# Antibody Fv design against a Rhodococcus DUF3558 domain-containing protein

The target was a DUF3558 domain-containing protein from unclassified Rhodococcus; the sequence used may be one domain of it. The binder was an antibody Fv made of a heavy chain (VH) and a light chain (VL). Both the structures and the binding outcomes on this page were computed from predicted interfaces, and nothing has been measured.

Target sequence: MSVTRWWAAGVVGVMALVAGCGGATEGAPVEEPATSSVAATPVADEPWDPCTIPNDAIEAAGLDVDSKSTNLFGDAPLSTDWKTCIWTDPDPGSWYFLGVFSGFHSLGDLQRNDRFNQFSEVGELGGYEFLRADRPAGRSCGVAFEVEKGLVYFVLDTRAASEPARDPCVEIENIARTTRAYLPPISS

Starting design: VH: QVQLVQSGAEVKKPGASVKVSCKASGFTSTDYKIHWVRQAPGQRLEWMGWIFLESGRTIYDAKFQGRVTITRDTSASTAYMELSSLRSEDTAVYYCARSPSGTYILDVWGQGTLVTVSS VL: DIVMTQSPDSLAVSLGERATINCKSSQSLYYSGDKKNYLAWYQQKPGQPPKLLIYWASTRASGVPDRFSGSGSGTDFTLTISSLQAEDVAVYYCKQYWNLNTFGGGTKVEIK

Predicted starting complex, target first:
Amino acid sequence: MSVTRWWAAGVVGVMALVAGCGGATEGAPVEEPATSSVAATPVADEPWDPCTIPNDAIEAAGLDVDSKSTNLFGDAPLSTDWKTCIWTDPDPGSWYFLGVFSGFHSLGDLQRNDRFNQFSEVGELGGYEFLRADRPAGRSCGVAFEVEKGLVYFVLDTRAASEPARDPCVEIENIARTTRAYLPPISS
Amino acid sequence: QVQLVQSGAEVKKPGASVKVSCKASGFTSTDYKIHWVRQAPGQRLEWMGWIFLESGRTIYDAKFQGRVTITRDTSASTAYMELSSLRSEDTAVYYCARSPSGTYILDVWGQGTLVTVSS
Amino acid sequence: DIVMTQSPDSLAVSLGERATINCKSSQSLYYSGDKKNYLAWYQQKPGQPPKLLIYWASTRASGVPDRFSGSGSGTDFTLTISSLQAEDVAVYYCKQYWNLNTFGGGTKVEIK
């Protein structure tokens, strides 16, 4: 079965800057004749950006489209190896954060990370569910997909002060199912 | 009433397999996990694994990984545990128990199924 | 893996007296997010399946008599039977459910 190629999705949305200006000097705003050459900027090979999931799909997954952020837990350091996007479910009654991560990594890299455990295949999704090791059962769930140039994984973390409205693994499976069409092609 | 009813006692030879059933009644079984727990004579309770009845997702204890298979038939509200390559030390009472899907509090237990493995 | 250790292995107590059973875990079972300890206690009478007594370390399950109480937090937990009755002769198990499930070795309670 042929796999749809996603290499175009690893292209940064800004393909090239068209420099409409020629000849550069420092100084005051001086109007110059533009003899710009359009330099094609080499396209860096980058992971798929989960923030490109359309707002309609995010809303259909039961998430608050206005909560979108790339900032992981406020002051938490951003991972330079992963493209990251985060949402919450809507108020009132919000009880979780959802992170989606995409990187040039393998499932094995995730399995060797001691922050995660209890990996189990979910055949109907074509992915692997897992838990956060620093949370008890019922307080997190993750799902990972091996994609054509890497890995996409989702993590649902319950809010510290909230009782979960339902099983985090049930919730994350619904989110993944609803957004599946917008992920890179899943390997094998 | 809420209950789990297990299949009857089994006698097996070493190297065989056994499949024990656990039928749920009196509750919406798809909101629960079914766990399997065994107890050899004079020994502690030993958790083997669970199945989430809604999805069929399973998790097994490392001790049993590769020998245990837990399945379900959602239309019959029944879970099954199959243990292969039986040995004499697998002689035990095998229990099923349920928990809510989000936590592992085992609030309802089956009556137990004695499996005897002898040559 | 979380290791669960119970003490004593057996306990003989006179009717009406207090029985105390200890359970220790190799790591904390307390989650600061929900302020719960992921520890349960089960009673198993001879020839019967286990029965849930206590969950969240100190919450009695429905129908469990007031003489049963659970206490403790983190790594150290206690089941107390304040006035032992004849029907309390059983083996008592603690179980962690922070990560998978692990039962303690059990404590047999008998009438002295």

Residue numbers run sequentially along each chain shown. In the predicted starting complex, VH Lys33 formed a salt bridge with target Asp167, and VH Tyr104 packed against Ala137. In CDR-H2, Phe52 packed on Val170 and Arg57 paired with Glu129. VL covered the Arg135-Pro136 stretch with Tyr31, Tyr38 and Trp98, while its Lys36 paired with Glu163. VL Asn99 hydrogen-bonded to Gln118, and Leu100 packed beside it. Each step below was built on the best design so far.

## 1. G102K in VH with D34E in VL

VH Gly102, in CDR-H3, lightly contacted target Ala137, Gly138 and Asp167. VL Asp34, in CDR-L1, sat at the edge of Arg139 and Ala160. The first mutation introduced a long, positively charged side chain; the second kept the negative charge but lengthened its arm.

Modeling suggested that, upon G102K and D34E together, the binder lost a great deal of affinity for the target. The starting design stayed in place. Neither new side chain could be placed reliably, so the contacts did not explain the loss, and the pair could not be separated here.

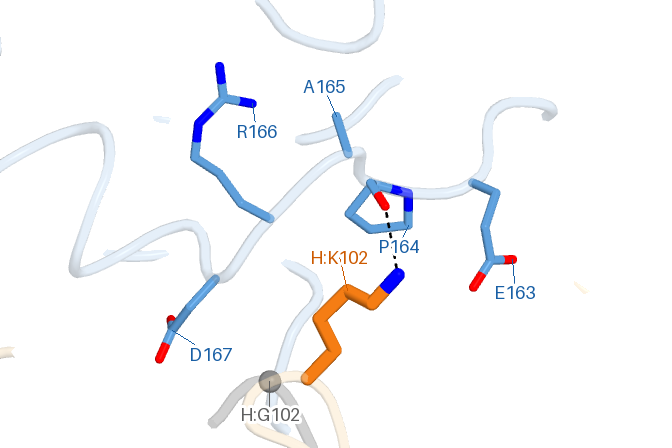
Close-up of G102K in VH, with the old side chain gray, the new one orange, and target residues Glu163, Pro164, Ala165, Arg166 and Asp167 blue. These views use one predicted model apiece and draw its polar contacts as dashes; the description keeps to bonds found in a majority of the models.

## 2. Y38F and Y97F in VL

Both mutations removed a hydroxyl and kept the ring. Tyr38, in CDR-L1, packed on target Pro136; Tyr97, in CDR-L3, only grazed Ala137.

With Y38F and Y97F in place, the binder was predicted to underperform the best design so far, which was kept. The model gave no dependable position for either phenylalanine. Loss of polarity may have mattered, but which hydroxyl counted was not resolved.

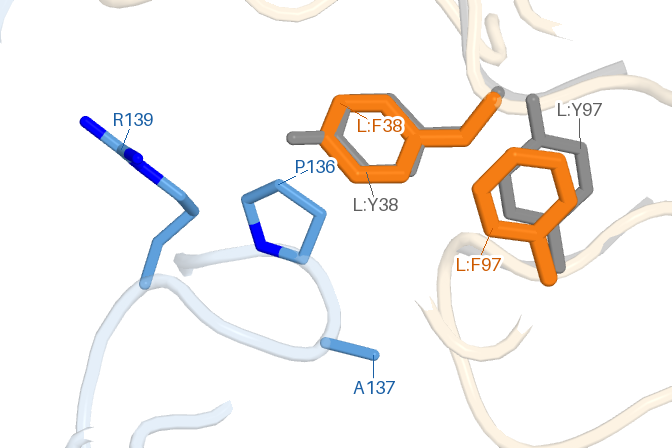
Close-up of Y38F and Y97F in VL, with target residues Pro136, Ala137 and Arg139.

## 3. G33Y in VL

Gly33, in CDR-L1, lay close to target Ala160 and Ala161 with little contact. The mutation put a large aromatic side chain where there had been none.

Binding-wise, the G33Y variant was predicted to be severely impaired, and it was not carried forward. No trustworthy placement emerged for Tyr33. The likely reason was size: a tyrosine may simply have been too bulky here.

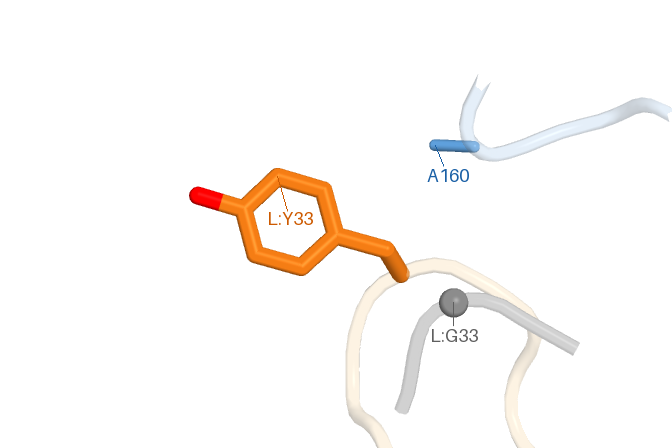
Close-up of G33Y in VL, with target residue Ala160.

## 4. Y31N and N99F in VL

Tyr31, in CDR-L1, packed across target Arg135, Pro136 and Arg139. Asn99, in CDR-L3, hydrogen-bonded to Gln118. The two mutations exchanged an aromatic residue for a polar one at the first position and did the reverse at the second.

The binder was altered by Y31N and N99F, and its predicted grip on the target was greatly loosened. The starting design remained the best. Neither replacement settled into a reliable pose. Asparagine lacks the ring that covered Pro136, and phenylalanine cannot hydrogen-bond to Gln118 through its side chain; either change could have contributed.

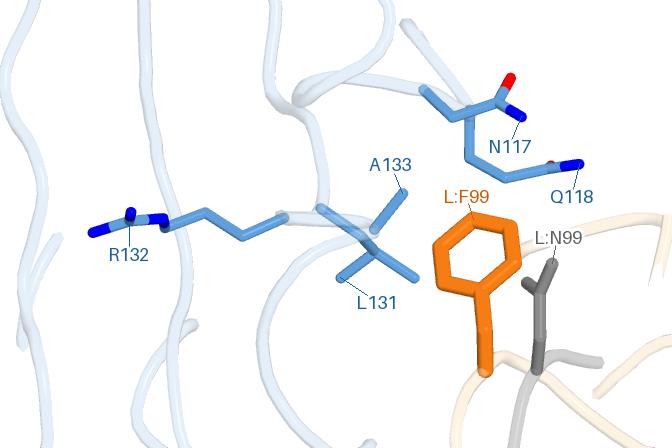
Close-up of N99F in VL, with target residues Asn117, Gln118, Leu131, Arg132 and Ala133.

## 5. D34E in VL

This step tested the light-chain mutation from step 1 alone. Asp34 still had only slight contact with target Arg139 and Ala160.

Modeling suggested that, upon D34E, the binder lost much of its affinity for the target, so Asp34 was retained. This mutation was therefore enough by itself to produce a large predicted loss, leaving the effect of G102K unknown. Glu34 had no dependable pose. The charge was unchanged, so the extra length may have been the problem, though the slight original contacts did not account for so large an effect.

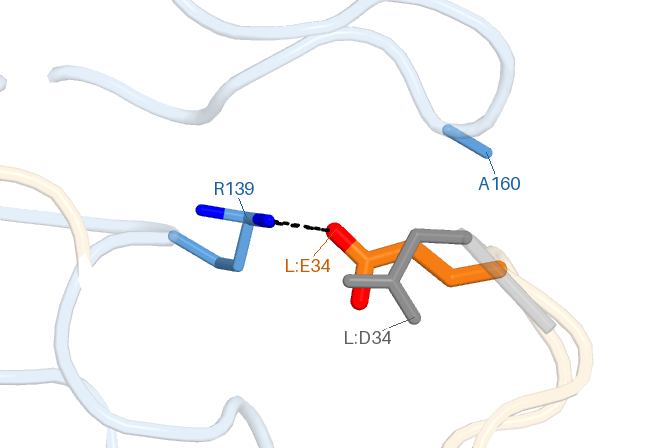
Close-up of D34E in VL, with target residues Arg139 and Ala160.

## 6. W98Y in VL

Trp98, in CDR-L3, packed on target Asp134, Arg135 and Pro136, and its backbone hydrogen-bonded with that of Ala137. The mutation kept an aromatic residue but made it smaller.

With W98Y in place, the binder was predicted to fall far behind the best design so far, and Trp98 was kept. Tyr98 could not be positioned with confidence. A smaller ring probably covered this stretch less well.

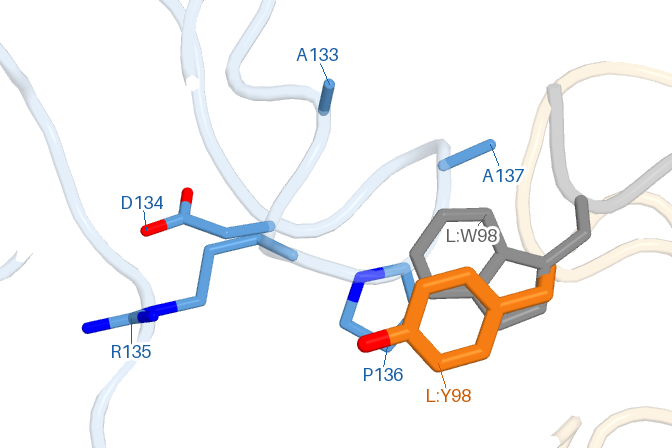
Close-up of W98Y in VL, with target residues Ala133, Asp134, Arg135, Pro136 and Ala137.

## 7. S55A in VH with L100Y in VL

VH Ser55, in CDR-H2, made marginal contact with target Glu173. VL Leu100, in CDR-L3, packed on Gln118. One mutation removed a hydroxyl, and the other replaced an aliphatic side chain with a larger aromatic one.

Binding-wise, the variant carrying S55A and L100Y was predicted to be improved, and both mutations were carried forward. Ala55 packed on Val170, while Tyr100 reached Gln118, Leu131 and Ala137. The pose also shifted: VH Lys33 packed on Asp167 and Arg57 on Cys169 and Glu173, but the hydrogen bonds from the VH Thr58 backbone to Ser120 and from VL Asn99 to Gln118 disappeared. Greater nonpolar contact was a plausible reason, with the credit unassigned between the two mutations.

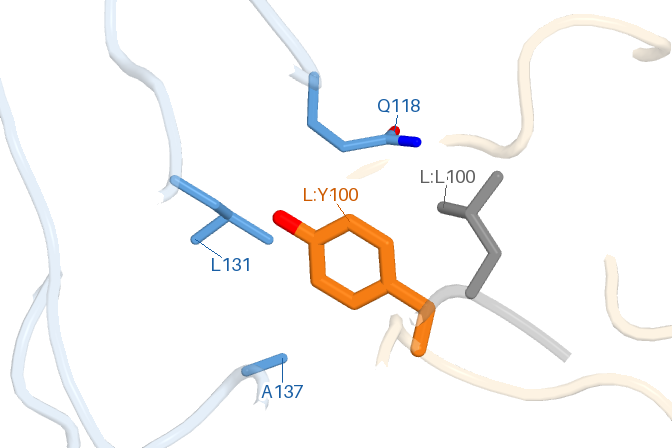
Close-up of L100Y in VL, with target residues Gln118, Leu131 and Ala137.

## 8. R57Y in VH with Y31K in VL

In the new best design, VH Arg57 in CDR-H2 formed salt bridges with target Glu129 and Glu173 and packed on Cys169 and Val170. VL Tyr31 hydrogen-bonded to Arg135 and packed on Arg135, Pro136 and Arg139. The mutations replaced a charge with a ring in VH and a ring with a charge in VL.

The binder was altered by R57Y and Y31K, and its predicted grip on the target was markedly loosened. The design from step 7 stayed in place. Neither new side chain had a reliable pose. Lys31 would have brought positive charge toward two arginines, a likely source of repulsion, but this step did not isolate it.

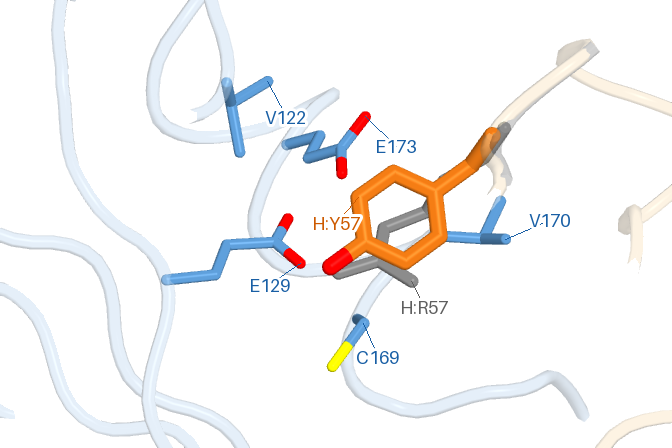
Close-up of R57Y in VH, laid onto the earlier design's pose, with target residues Val122, Glu129, Cys169, Val170 and Glu173.

## 9. R57Y in VH

Here the heavy-chain mutation from step 8 was tried alone. It gave up Arg57's salt bridges with target Glu129 and Glu173 in exchange for an aromatic side chain.

Modeling suggested that, upon R57Y, the binder gained affinity for the target, and Tyr57 was carried forward. It packed on Val122, Cys169 and Glu173. Nearby in VH, Trp50 packed on Val170, Ile59 packed on Glu129, and Tyr104 hydrogen-bonded to Asp167. The ring probably suited this partly nonpolar patch better than a charged arm. The result also placed suspicion for step 8 on Y31K, or on its combination with R57Y.

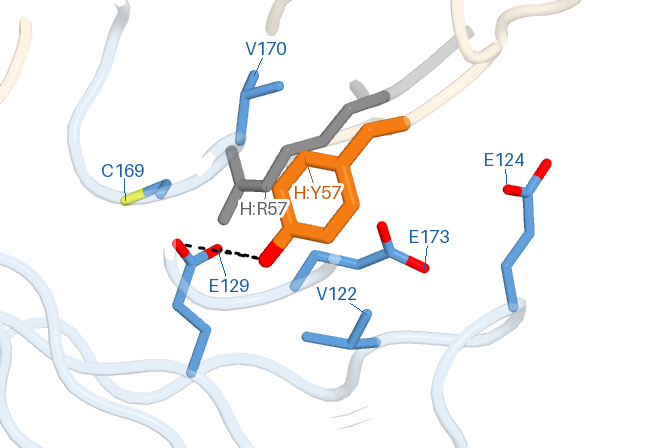
Close-up of R57Y in VH, with target residues Val122, Glu124, Glu129, Cys169, Val170 and Glu173.

## 10. K33Y in VH

Lys33, in CDR-H1, formed a salt bridge with target Asp167. The mutation replaced its positive charge with a neutral aromatic ring.

With K33Y in place, the binder was predicted to trail the best design so far by a wide margin, and Lys33 was kept. Tyr33 still packed on Asp167, but the salt bridge was gone. In VL, Tyr31 lost its hydrogen bond to Arg135, and Trp98 lost one to the backbone of Ala133. The missing charge pair was the likeliest reason.

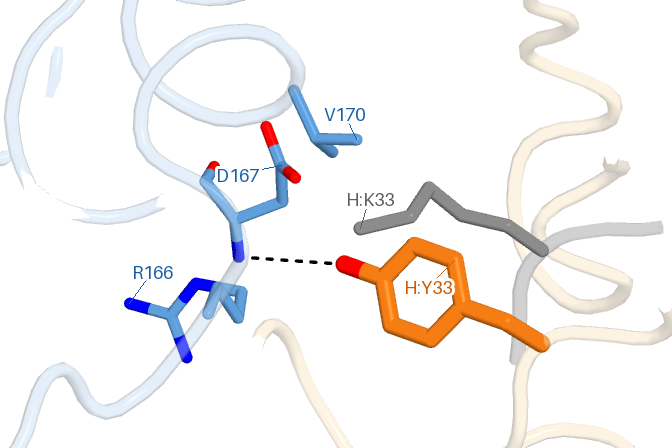
Close-up of K33Y in VH, with target residues Arg166, Asp167 and Val170.

## 11. Y57R and G102Y in VH

Tyr57 packed on target Val122, Cys169 and Glu173; Gly102, in CDR-H3, scarcely contacted Gly138 and Asp167. The first mutation restored the original arginine, and the second added a large side chain to the glycine position.

Binding-wise, the variant with Y57R and G102Y was predicted to be impaired, and neither mutation was kept. Arg57 regained its salt bridges with Glu129 and Glu173, while Tyr102 hydrogen-bonded to Glu163 and packed on Pro164. Lost in return were Trp50's packing on Val170, Ile59's packing on Glu129 and Ser101's hydrogen bond to the backbone of Asp167. The loss agreed with step 9's preference for Tyr57, but the part played by G102Y remained unclear.

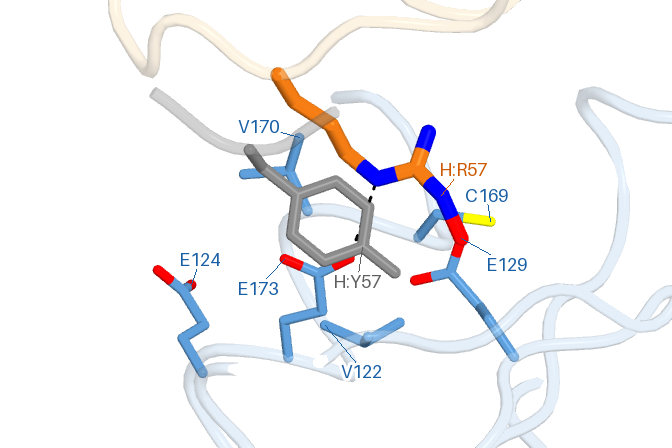
Close-up of Y57R in VH, with target residues Val122, Glu124, Glu129, Cys169, Val170 and Glu173.

## 12. Y57T and Y104D in VH

Tyr57 held the same patch as before. Tyr104, in CDR-H3, packed on target Ala137 and hydrogen-bonded to Asp167. Both mutations removed a ring, and the second added a negative charge.

The binder was altered by Y57T and Y104D, and its predicted grip on the target was thereby loosened severely. Both tyrosines stayed. Neither replacement could be located with confidence. Asp104 would probably have been repelled by Asp167, though the loss of either ring might also have contributed.

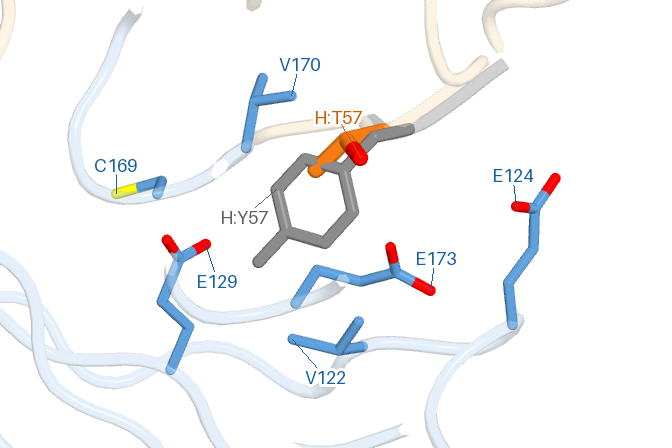
Close-up of Y57T in VH, laid onto the earlier design's pose, with target residues Val122, Glu124, Glu129, Cys169, Val170 and Glu173.

## 13. Y57F in VH with Y31D in VL

VH Tyr57 packed on target Val122, Cys169 and Glu173. VL Tyr31 hydrogen-bonded to Arg135 and packed on Arg135, Pro136 and Arg139. One mutation removed only a hydroxyl; the other replaced a ring with a short acid.

Modeling suggested that, upon Y57F and Y31D, the binder lost affinity for the target, and the best design was unchanged. Phe57 kept the earlier packing and added Glu129, whereas Asp31 touched only Pro136. VL Asn99 gained a hydrogen bond to Asn117. The visible loss of contact lay at position 31, perhaps because aspartate is smaller, but the two effects were not separated.

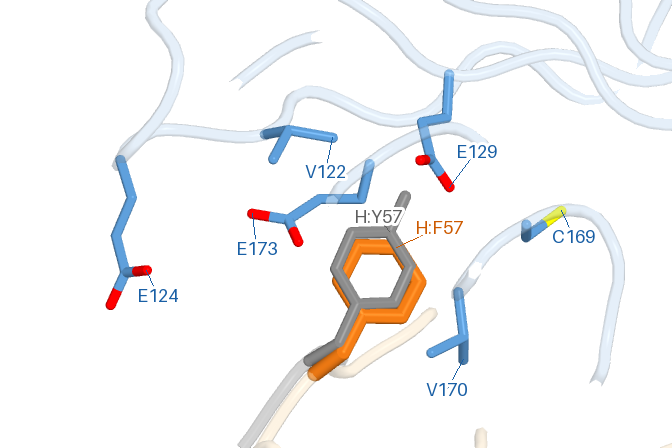
Close-up of Y57F in VH, with target residues Val122, Glu124, Glu129, Cys169, Val170 and Glu173.

## 14. S101W in VH with N99L in VL

VH Ser101, in CDR-H3, hydrogen-bonded to the backbone of target Asp167. VL Asn99 packed on Gln118. The mutations put a very large ring at the first position and an aliphatic side chain at the second.

With S101W and N99L in place, the binder was predicted to do far worse than the best design so far, so both original residues stayed. Neither new residue had a credible pose. Tryptophan's bulk may have been hard to fit, and leucine lacks asparagine's polar group, but the step did not show which mattered.

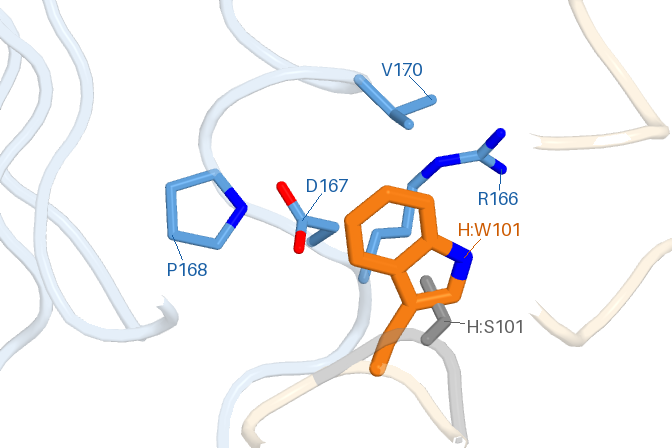
Close-up of S101W in VH, laid onto the earlier design's pose, with target residues Arg166, Asp167, Pro168 and Val170.

## 15. Y97E in VL

Tyr97, in CDR-L3, made only marginal contact with target Ala137. The mutation replaced its ring with a negatively charged side chain.

Binding-wise, the Y97E variant was predicted to be improved, and Glu97 was carried forward. It remained at the margin, near Pro136 and Ala137, while Tyr31 lost its hydrogen bond to Arg135. These contacts did not explain the gain.

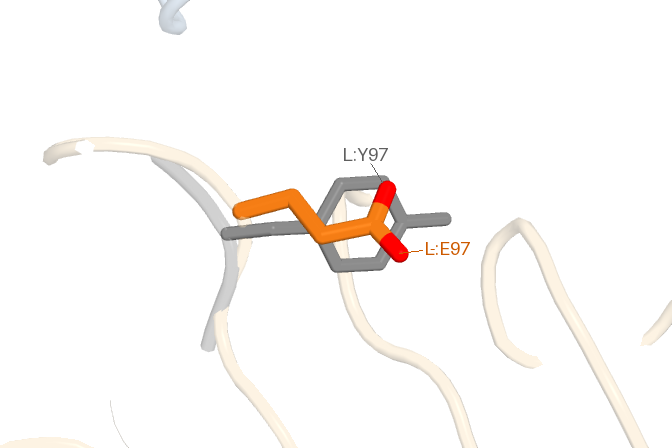
Close-up of Y97E in VL, with no target residue close enough to be drawn.

## 16. I59Y in VH

Ile59, in CDR-H2, packed on target Glu129. The mutation introduced a larger side chain able to hydrogen-bond.

The binder was altered by I59Y, and its predicted grip on the target was thereby loosened. Ile59 was retained. Tyr59 hydrogen-bonded to both the side chain and backbone of Gln118 and packed on Ser120, and Tyr57 hydrogen-bonded to Arg177. However, Trp50 no longer packed on Asp167 or Val170, nor Ser101 on Arg166. The added polar contacts probably did not repay the lost packing.

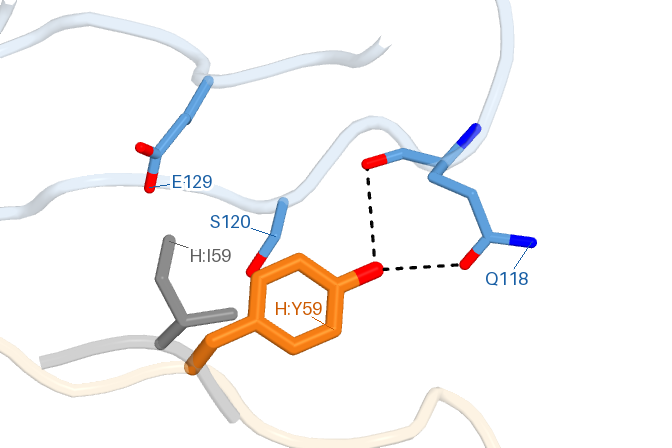
Close-up of I59Y in VH, with target residues Gln118, Ser120 and Glu129.

## 17. Y104R in VH

Tyr104 still packed on target Ala137 and hydrogen-bonded to Asp167. The mutation replaced the ring with a flexible, positively charged side chain, opposite in charge to Asp167.

Modeling suggested that, upon Y104R, the binder lost a large share of its affinity for the target, and Tyr104 was kept. Arg104 had no reliable placement. Opposite charge evidently did not rescue the variant, perhaps because the aromatic ring was lost.

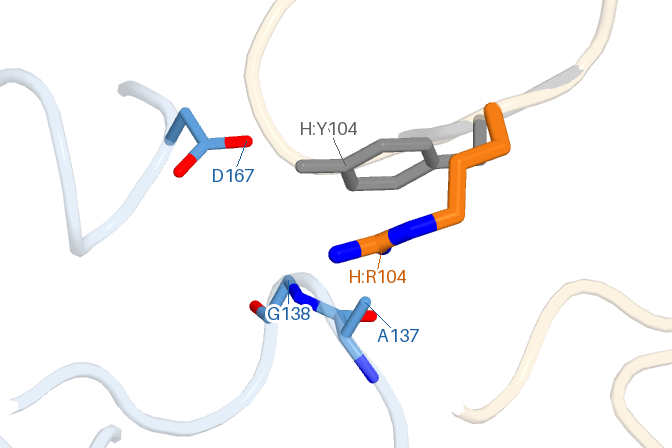
Close-up of Y104R in VH, laid onto the earlier design's pose, with target residues Ala137, Gly138 and Asp167.

## The final design

The best design overall was the one reached at step 15. It carried S55A and R57Y in VH and Y97E and L100Y in VL, and was predicted to bind far better than the starting design.

Final design: VH: QVQLVQSGAEVKKPGASVKVSCKASGFTSTDYKIHWVRQAPGQRLEWMGWIFLEAGYTIYDAKFQGRVTITRDTSASTAYMELSSLRSEDTAVYYCARSPSGTYILDVWGQGTLVTVSS VL: DIVMTQSPDSLAVSLGERATINCKSSQSLYYSGDKKNYLAWYQQKPGQPPKLLIYWASTRASGVPDRFSGSGSGTDFTLTISSLQAEDVAVYYCKQEWNYNTFGGGTKVEIK

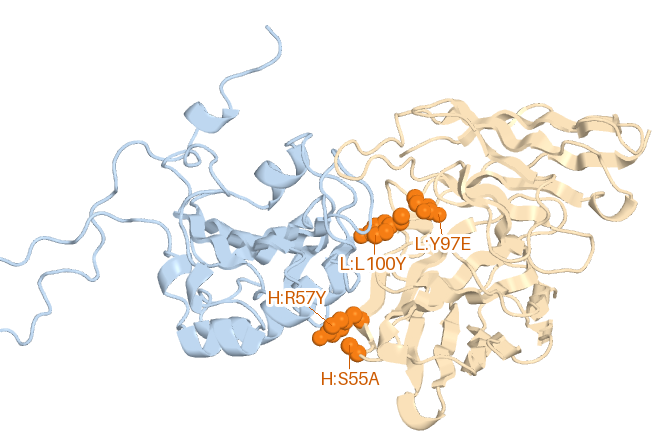
The whole final complex, with the target pale blue, the binder pale orange, and the side chains that differ from the start shown as orange spheres.

## What this target wants from a binder

The predictions favored a positive charge at VH position 33, where Lys33 paired with target Asp167; tyrosine there kept some packing but lost the charge pair. They also favored Tyr104 in VH, which packed on Ala137 and hydrogen-bonded to Asp167. Arginine failed there by itself, and aspartate failed alongside another mutation.

Around Val170, Cys169 and Glu173, the predictions favored Tyr57 over arginine, even though arginine made salt bridges. Phenylalanine and threonine were tried there only in combinations, so their own effects remain open. Ile59 was preferred to tyrosine, a reminder that extra hydrogen bonds may not offset lost packing nearby. Ala55 came in together with VL Tyr100, so neither can be credited alone.

On the light chain, a broad aromatic residue at position 98 appeared important over Asp134, Arg135 and Pro136, with tryptophan favored over tyrosine. Tyr31 covered Arg135, Pro136 and Arg139, and every variant that replaced it did worse, though always with a second mutation present. Asp34 was favored over glutamate, and in the final model it formed a salt bridge with Arg139. Gly33 is best left small. Glu97 helped for reasons the contacts did not reveal.

Large side chains at tight positions, and swaps that discard a charge partner or a well-packed ring, are the changes to avoid first. More tentatively, Ser101 in VH and Asn99 in VL are worth keeping, since their replacements were tested only in pairs.